# Substitutions in a minibinder against a bifunctional nuclease family protein

The starting design was a helical minibinder of 64 residues that lay against its target, a bifunctional nuclease family protein, through its first two helices.

Target sequence (possibly a single domain): MEVLGIAPASGGDQTAVLLRSKGAKRELTLLVGPLEAQGIAVPLQQLKPPRPLTHDLILSLIATLRSHLGRVVITDFKDNIYYATLYIEIDNKEMSIDSRPSDAIALALRANVPIYASNKALNNARPGQSIR

Starting binder sequence: NPAAERRRSAENLRKILRFIRRLFRLGGSPRSVREFVVFFRQFLDPEHYAELLAEYERLARAAQ

Predicted starting complex, target first:
């Protein structure tokens, strides 16, 4: 999945995060709050903070523990809630961590690692919405 | 290095201006866009942030 962009949600304070499969056949729209959208906007717009932000610190902590983020997966959509998983390599073992999709995306963009969506997440979501 | 920090801030300003202009074109409310503007202060030198605020105020008035 590629992050296409961030757009205002119609009529509300929420923000839409738009993703598309690399084959451009499937799309996801995640509705997030302003704080979540800010965390994604930084790496998406390639902004360079003068000091590490929280997601930068998380990646530095993982690296200090001699580990790395391998990929993230948007795993499900149920009851208007998306679920995500971080896959972290520690000592040649893979560990999974539950995450908000916004944090998973923010970390993946900073670490330059893949963002996947499960078929369950794609099939339970509304078909794609374009960035307006 | 102050010159390098100025260049970093100028690059950030260019990207931030493009981003907030796009949000307004897509129908973003002044309140929701303002939350990004306040957050982006930490990426800019004070003079560049003043430029961002001025452009935000212009766009916010045009959106009303």
């Amino acid at each position: 999945m590629e992050v296409l962009g961030i757009a205002p949600a119609s009529g509300g304070d929420q923000t839409a995060v738009l993703l598309r499969s690399k084959g451009a056949k499937r799309e996801l729209t995640l509705l997030v709050g302003p704080l979540e959208a800010q965390g994604i906007a930084v790496p998406l717009q390639q902004l360079k903070p003068p000091r590490p932000l929280t997601h930068d610190l998380i990646l530095s902590l993982i690296a200090t523990l001699r580990s790395h983020l391998g990929r993230v997966v948007i795993t499900d959509f149920k009851d208007n809630i998306y679920y995500a998983t971080l896959y972290i390599e520690i000592d040649n073992k893979e560990m999974s961590i539950d995450s908000r999709p916004s944090d998973a995306i923010a970390l993946a963009l900073r670490a330059n690692v893949p963002i996947y969506a499960s078929n369950k997440a794609l099939n339970n979501a509304r078909p794609g919405q374009s960035i307006r | 290095n102050p010159a390098a920090e100025r260049r970093r801030s100028a690059e950030n300003l260019r990207k931030i201006l493009r981003f907030i202009r796009r949000l307004f074109r897509l129908g973003g409310s002044p309140r929701s866009v303002r939350e990004f503007v306040v957050f982006f202060r930490q990426f800019l030198d004070p003079e560049h942030y003043a430029e961002l605020l001025a452009e935000y105020e212009r766009l916010a008035r045009a959106a009303q």

All structures and outcomes were computational predictions, judged at the interface rather than measured.

On binder helix 1, Arg8, Asn12, Lys15 and Ile16 met the target loop spanning Gln46 to Pro50. Binder Phe19 rested on target Ile6 and Gln45, while binder Arg22 and Leu26 reached the target strand from Ile6 to Pro8. On binder helix 2, Phe36, Phe39, Phe40 and Phe43 formed an aromatic face over the target helix bearing Ala37, Gln38 and Val42 and the loop beyond it. Binder Arg31 formed a salt bridge with target Asp13.

Each mutant was built from, and compared with, the best binder so far, termed the incumbent.

## Mutant 1

The substitution p.Ser32Leu increased predicted affinity and was carried forward. Serine, on helix 2, had made no persistent contact, whereas leucine packed against target Pro8, Asp13 and Gln14. Binder Leu23 also gained contact with target Pro8, and binder Ser29 gained hydrogen bonds to target Gly12. The larger nonpolar side chain probably filled unused space.

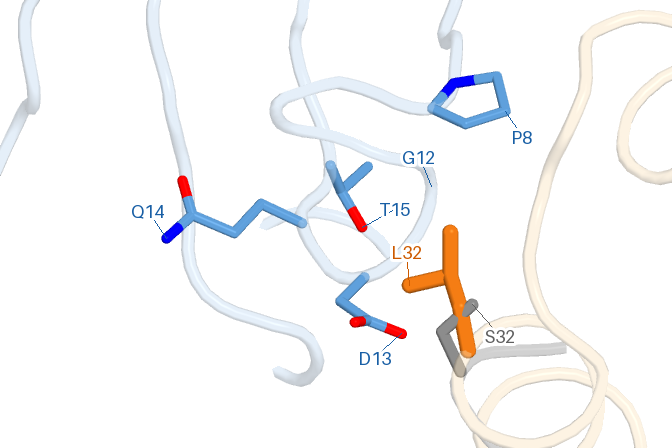
The p.Ser32Leu site beside target Pro8, Asp13 and Gln14, with the old side chain gray, the new one orange and target residues blue. Throughout, dashed lines are the polar contacts of just the one model drawn; a bond that most other predictions lack is treated as absent in the text.

## Mutant 2

Combining p.Phe36Asn and p.Phe43Tyr sent computed binding sharply down. Binder Phe36 had covered target Ala37 and Gln38, but asparagine only grazed Gln38. Binder Tyr43 kept the earlier ring's partners and added target Leu53. Lost aromatic packing or the cost of burying a hydroxyl could have been responsible.

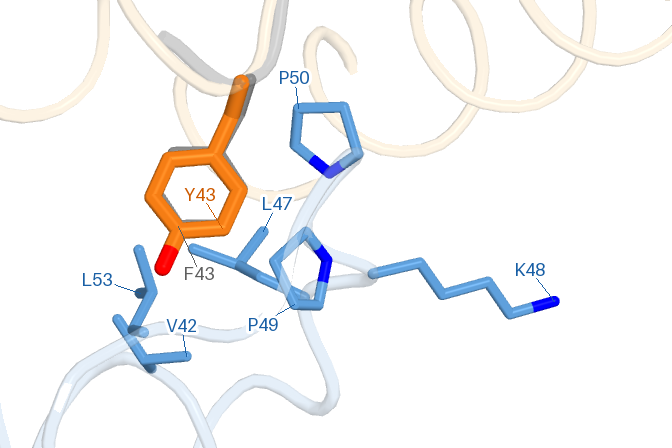
The p.Phe43Tyr site with target Val42, Leu47, Pro49 and Leu53.

## Mutant 3

The mutant carrying p.Asn12Lys, p.Gly28Asn and p.Glu35Gln ranked far worse. It could not be placed reliably on the target, so its contacts were unknown. Binder Asn12 had hydrogen-bonded to the backbone of target Lys48, a role that a long lysine might fill poorly, but the changes in the binder's loop and helix 2 could equally have mattered.

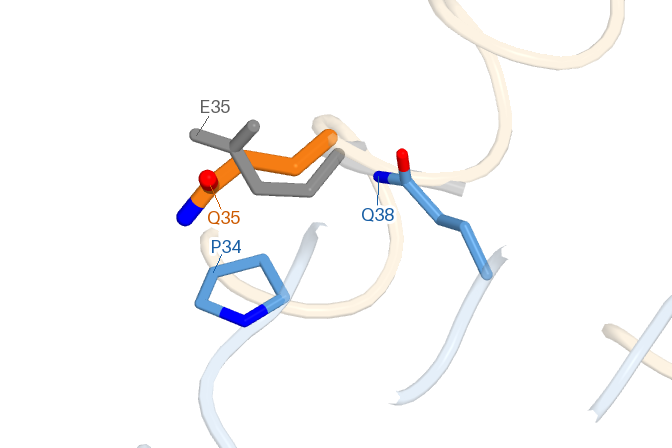
The p.Glu35Gln site, overlaid on the earlier design's pose, with target Pro34 and Gln38.

## Mutant 4

With p.Phe36Trp, predicted affinity was essentially unchanged, and the incumbent stayed. The larger ring retained target Ala37 and Gln38 and reached Ile6 and Ala41. Binder Arg31 regained its salt bridge, while binder Glu35 lost a backbone hydrogen bond to target Gln38. The site appeared to accommodate tryptophan without net benefit.

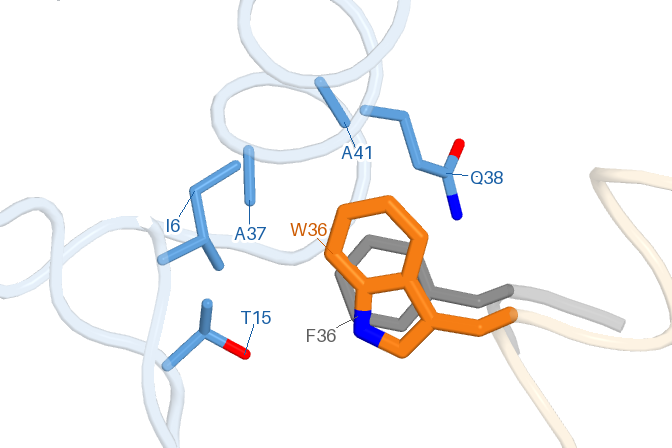
The p.Phe36Trp site with target Ile6, Ala37, Gln38 and Ala41.

## Mutant 5

Together, p.Arg8Lys, p.Phe19Leu and p.Gly27Gln were predicted to weaken binding greatly. No dependable pose emerged. In the incumbent, binder Arg8 had leaned on target Lys48 and Pro50, and binder Phe19 had spanned target Ile6 and Gln45. Shorter side chains may have loosened helix 1, or losing glycine may have strained the following loop.

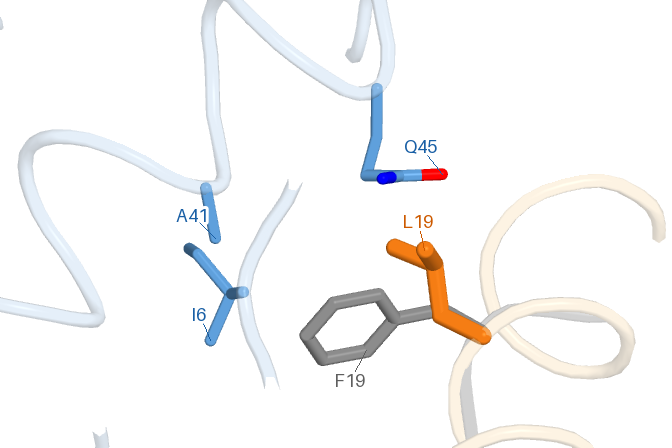
The p.Phe19Leu site, overlaid on the earlier design's pose, with target Ile6, Ala41 and Gln45.

## Mutant 6

After p.Lys15Met, computed binding went down steeply. This helix 1 lysine had packed against target Gln46 and Leu47 and hydrogen-bonded to the Gln46 backbone. Methionine held no stable contact, and the binder shifted on the target. Since methionine is similar in length but lacks the charged amino group, the polar tip probably helped set the pose.

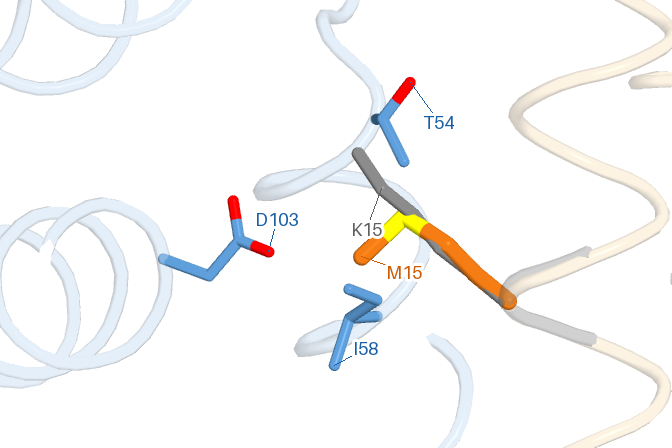
The p.Lys15Met site, with the old binder overlaid on the new pose, and target Thr54, Ile58 and Asp103.

## Mutant 7

The pair p.Phe19Met and p.Leu26Val decreased predicted affinity markedly. The binder's placement became uncertain. Both helix 1 positions remained hydrophobic, suggesting that shape mattered, whether that of the flat ring against target Ile6 and Gln45 or that of the leucine reaching target Pro8.

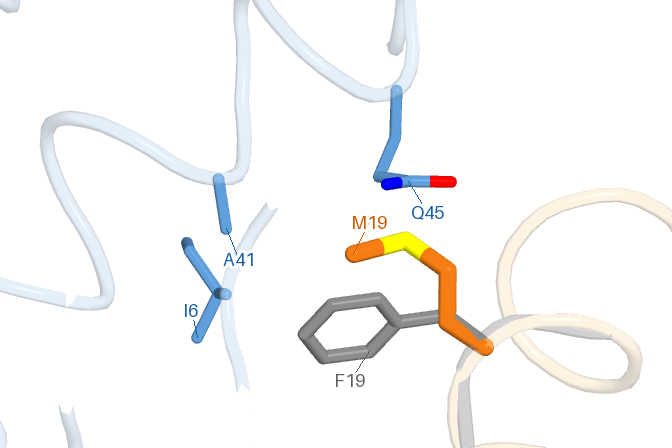
The p.Phe19Met site, overlaid on the earlier design's pose, with target Ile6, Ala41 and Gln45.

## Mutant 8

The p.Leu23Gln mutant ranked about level with the incumbent and was not retained. On helix 1, leucine's packing against target Pro8 gave way to a hydrogen bond from glutamine to the backbone of target Ile6. The polar interaction seemed to compensate for the nonpolar one, perhaps helped by added packing from binder Leu26 and Phe43.

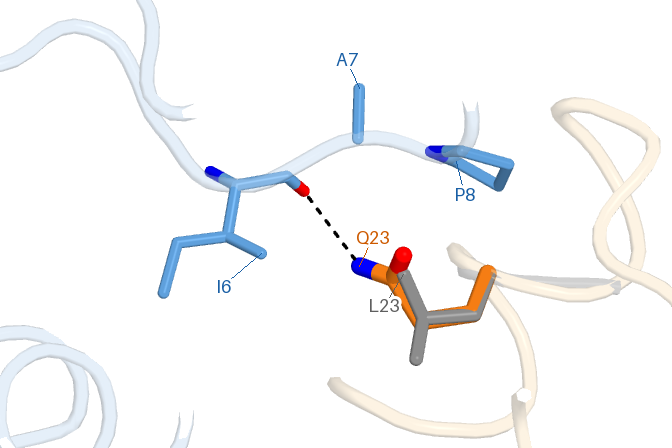
The p.Leu23Gln site with target Ile6, Ala7 and Pro8.

## Mutant 9

Introducing p.Gly28Ala and p.Ser29Tyr caused a large decrease in predicted affinity. In the binder loop, alanine settled against target Pro8, and tyrosine lay along target Gly11 to Asp13, hydrogen-bonding to the backbone. However, serine's hydrogen bond to target Asp13 disappeared, and binder Leu23 and Leu32 lost some packing. The bulky ring may have displaced its neighbours.

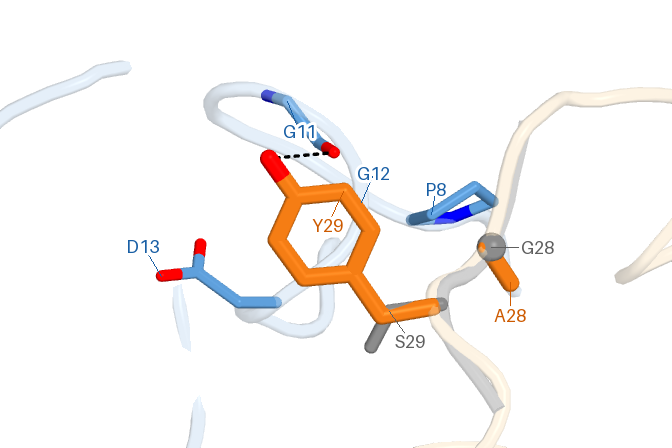
The p.Gly28Ala and p.Ser29Tyr sites with target Pro8, Gly11, Gly12 and Asp13.

## Mutant 10

The combination of p.Lys15Arg, p.Gly28Ala and p.Phe36Trp was predicted to strengthen binding, and all three were carried forward. Arginine kept lysine's packing partners and also hydrogen-bonded to target Gln46. Alanine packed against target Pro8, which glycine had only brushed, and tryptophan again extended to target Ile6 and Ala41. Tryptophan alone had been neutral, so the gain presumably required at least one of the other substitutions.

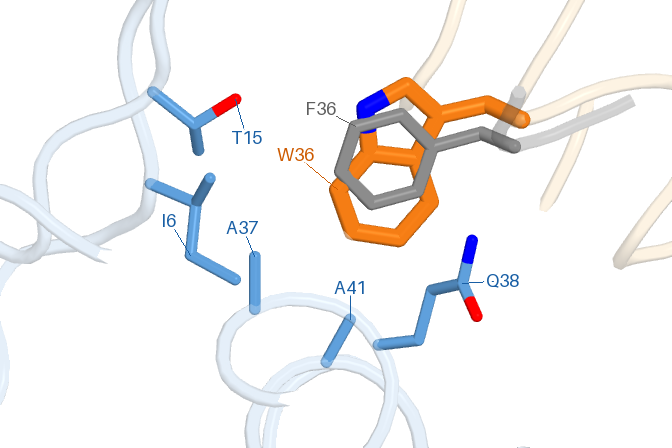
The p.Phe36Trp site with target Ile6, Thr15, Ala37, Gln38 and Ala41.

## Mutant 11

With p.Phe19His, p.Leu32Asn and p.Phe43Asn, the design ranked far worse. No trustworthy arrangement of the complex was found. The replaced side chains had covered separate nonpolar spots on the target: Ile6, Pro8 and the patch around Val42 and Leu47. Making all three polar probably removed too much hydrophobic packing.

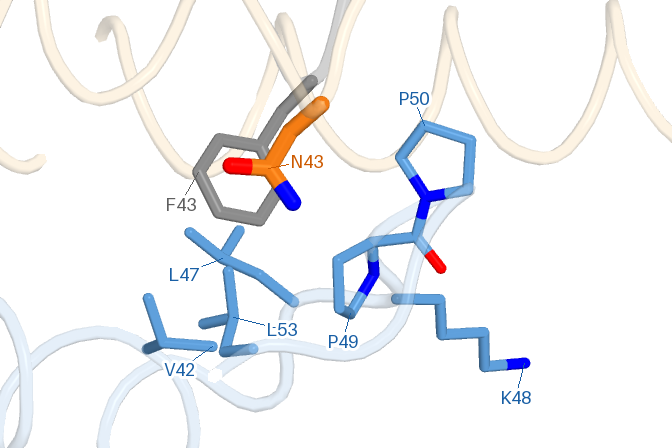
The p.Phe43Asn site with target Val42, Leu47, Pro49 and Leu53.

## Mutant 12

The substitutions p.Phe19Gln and p.Trp36Tyr brought computed binding down substantially. Glutamine hydrogen-bonded to target Gln45 and tyrosine to target Thr15, but neither reached target Ile6, and the ring's packing against target Ala37 and Ala41 was lost. The new hydrogen bonds apparently could not repay the loss of nonpolar contact.

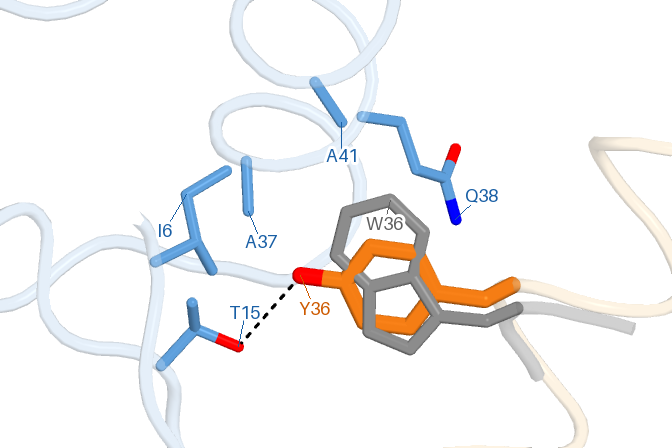
The p.Trp36Tyr site with target Ile6, Thr15, Ala37, Gln38 and Ala41.

## Mutant 13

Pairing p.Arg15Lys with p.Phe43Tyr was predicted to weaken binding severely. The contacts explained little: lysine still engaged target Gln46 and Leu47, and the ring merely exchanged target Leu53 for Pro50. Lysine had served in earlier incumbents, and both mutants with binder Tyr43 fared badly, which cast suspicion on the hydroxyl without isolating it.

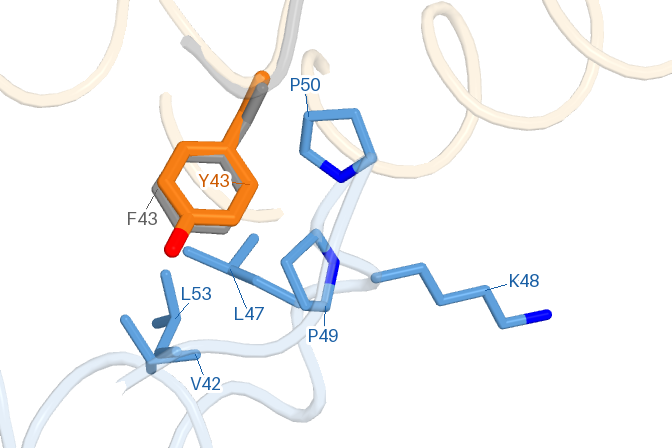
The p.Phe43Tyr site with target Val42, Leu47, Pro50 and Leu53.

## Mutant 14

When p.Ala28Gly accompanied p.Trp36Glu, predicted affinity decreased sharply. Glycine gave up the packing against target Pro8, and glutamate only skimmed target Pro34 and Gln38. A carboxylate was probably a poor substitute for an indole over target Ile6, Ala37 and Ala41, although the loop change may have contributed.

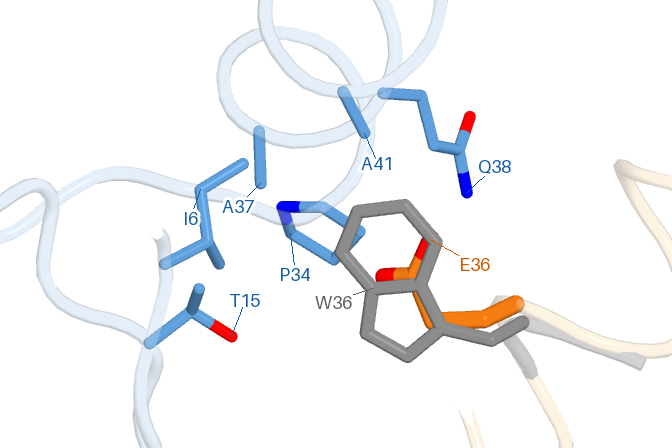
The p.Trp36Glu site with target Ile6, Pro34, Ala37, Gln38 and Ala41.

## Mutant 15

The mutant bearing p.Arg15Ser and p.Arg22Leu ranked worse. These helix 1 arginines had hydrogen-bonded to target Gln46 and the backbone of target Ile6, respectively. Serine scarcely reached the target, leucine made no lasting contact, and binder Arg8 also lost part of its hold. Long hydrogen-bond donors seemed better suited to this face.

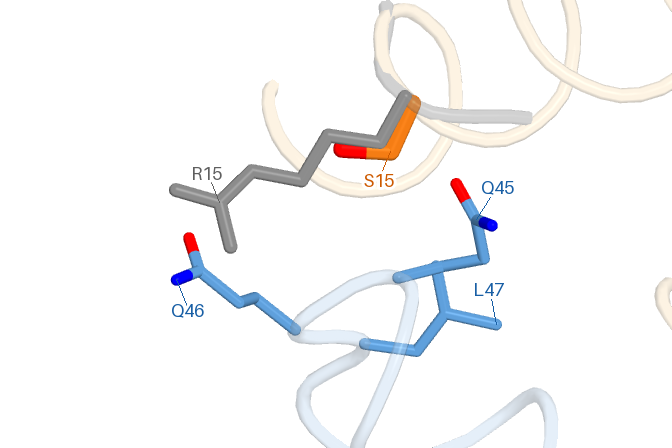
The p.Arg15Ser site with target Gln45, Gln46 and Leu47.

## Mutant 16

With p.Glu35Gly and p.Val38Asp, computed binding went up, and this mutant became the incumbent. The contacts did not account for the gain. On binder helix 2, position 35 was marginal to the interface before and after, and position 38 had no consistent target partner in either form. An indirect effect on helix geometry or charge distribution was possible.

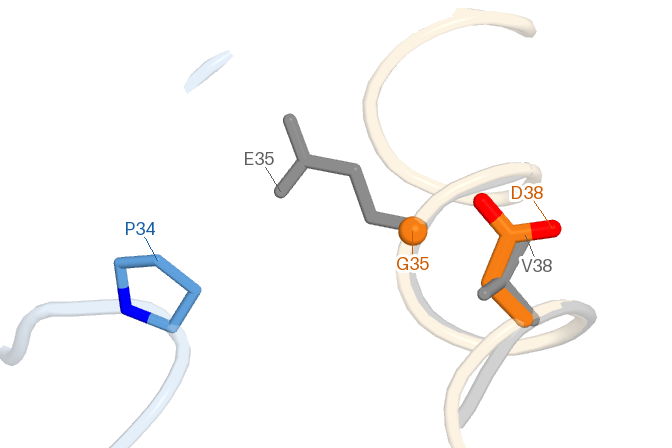
The p.Glu35Gly and p.Val38Asp sites with target Pro34.

## Mutant 17

Adding p.Leu23Gln and p.Ala50Gly left predicted affinity about the same, and neither was kept. Glutamine again hydrogen-bonded to the backbone of target Ile6, but binder Ser29 lost its bonds to target Gly12 and Asp13, perhaps cancelling any benefit. Binder position 50, on helix 3, stayed out of the interface.

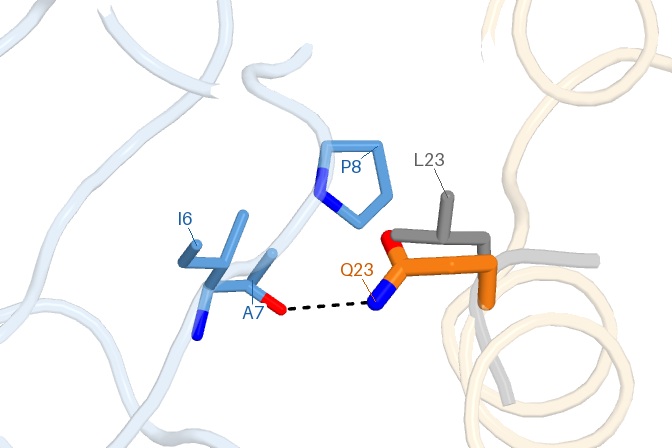
The p.Leu23Gln site with target Ile6, Ala7 and Pro8.

## Mutant 18

The substitution p.Asp45Val made no appreciable difference to computed binding, and the incumbent remained. Neither side chain at this binder loop position engaged the target consistently, which probably explained why removing the charge was tolerated.

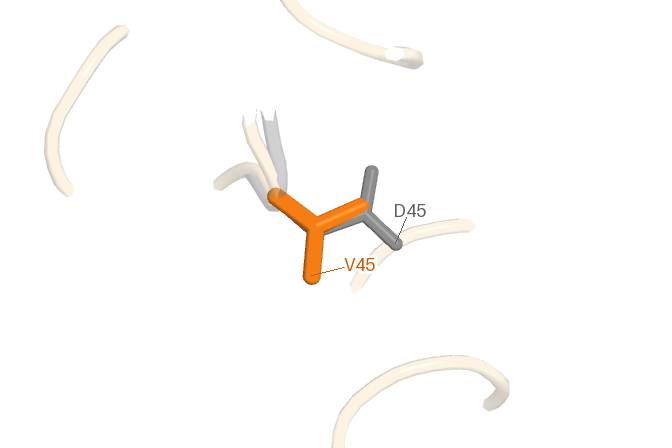
The p.Asp45Val site, with no target residue near enough to be drawn.

## Mutant 19

The design with p.Ile16Phe and p.Ser29Arg ranked far worse. Its position on the target could not be established. Binder Ile16 had rested on target Leu47, and binder Ser29 had hydrogen-bonded to target Gly12 and Asp13. Both replacements were bulkier, and either might have crowded a closely fitted site.

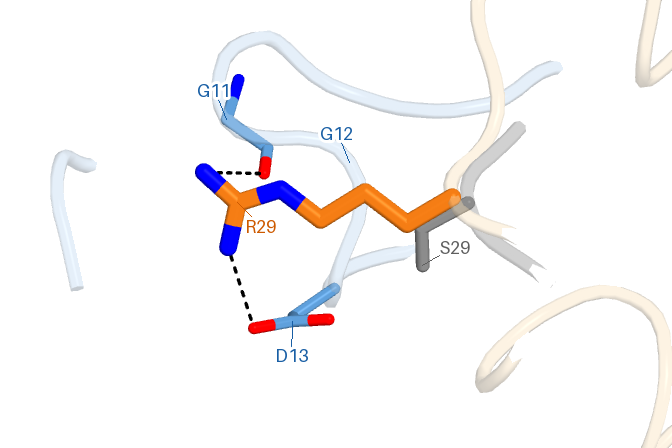
The p.Ser29Arg site with target Gly11, Gly12 and Asp13.

## The final design and what the target favored

Mutant 16 was the best design overall and ranked far better than the start, with a confidently predicted interface. It carried p.Lys15Arg, p.Gly28Ala, p.Ser32Leu, p.Glu35Gly, p.Phe36Trp and p.Val38Asp.

Final binder sequence: NPAAERRRSAENLRRILRFIRRLFRLGASPRLVRGWVDFFRQFLDPEHYAELLAEYERLARAAQ

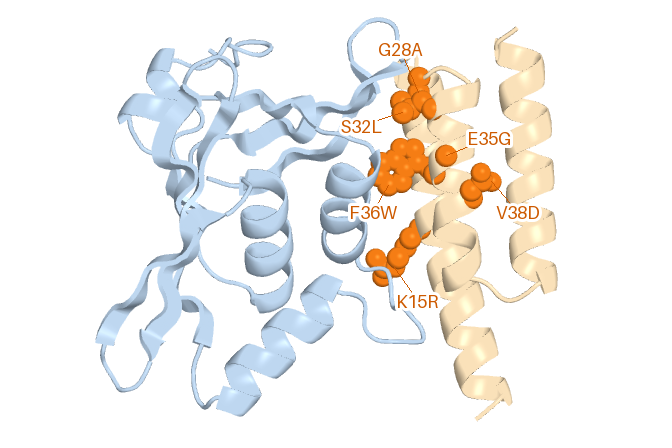
The whole final complex, with the target pale blue, the binder pale orange and side chains that differ from the start shown as orange spheres.

The predictions favored an aromatic core. Binder Phe19 and a phenylalanine or tryptophan at position 36 covered the region between target Ile6 and the target helix, while binder Phe39, Phe40 and Phe43, joined by Ile16, enclosed target Val42 and Leu47. Around target Pro8, they favored nonpolar packing from binder Leu26, Ala28 and especially Leu32, the only substitution that increased predicted affinity when tested alone.

At the edges, the favored designs used polar anchors: lysine or arginine at binder position 15 for target Gln46, binder Asn12 and Arg22 for the target backbone, and a compact binder Ser29 alongside Arg31 for the target loop at Gly12 and Asp13. Binder positions 23, 45 and 50 tolerated the changes tried.

The predictions argued against removing the positively charged tip at binder position 15. Combined substitutions also suggested avoiding smaller or more polar residues at binder positions 19, 36 and 43, even tyrosine, and added bulk at 16 or 29. New hydrogen bonds did not rescue predicted binding when nonpolar packing in the core was lost.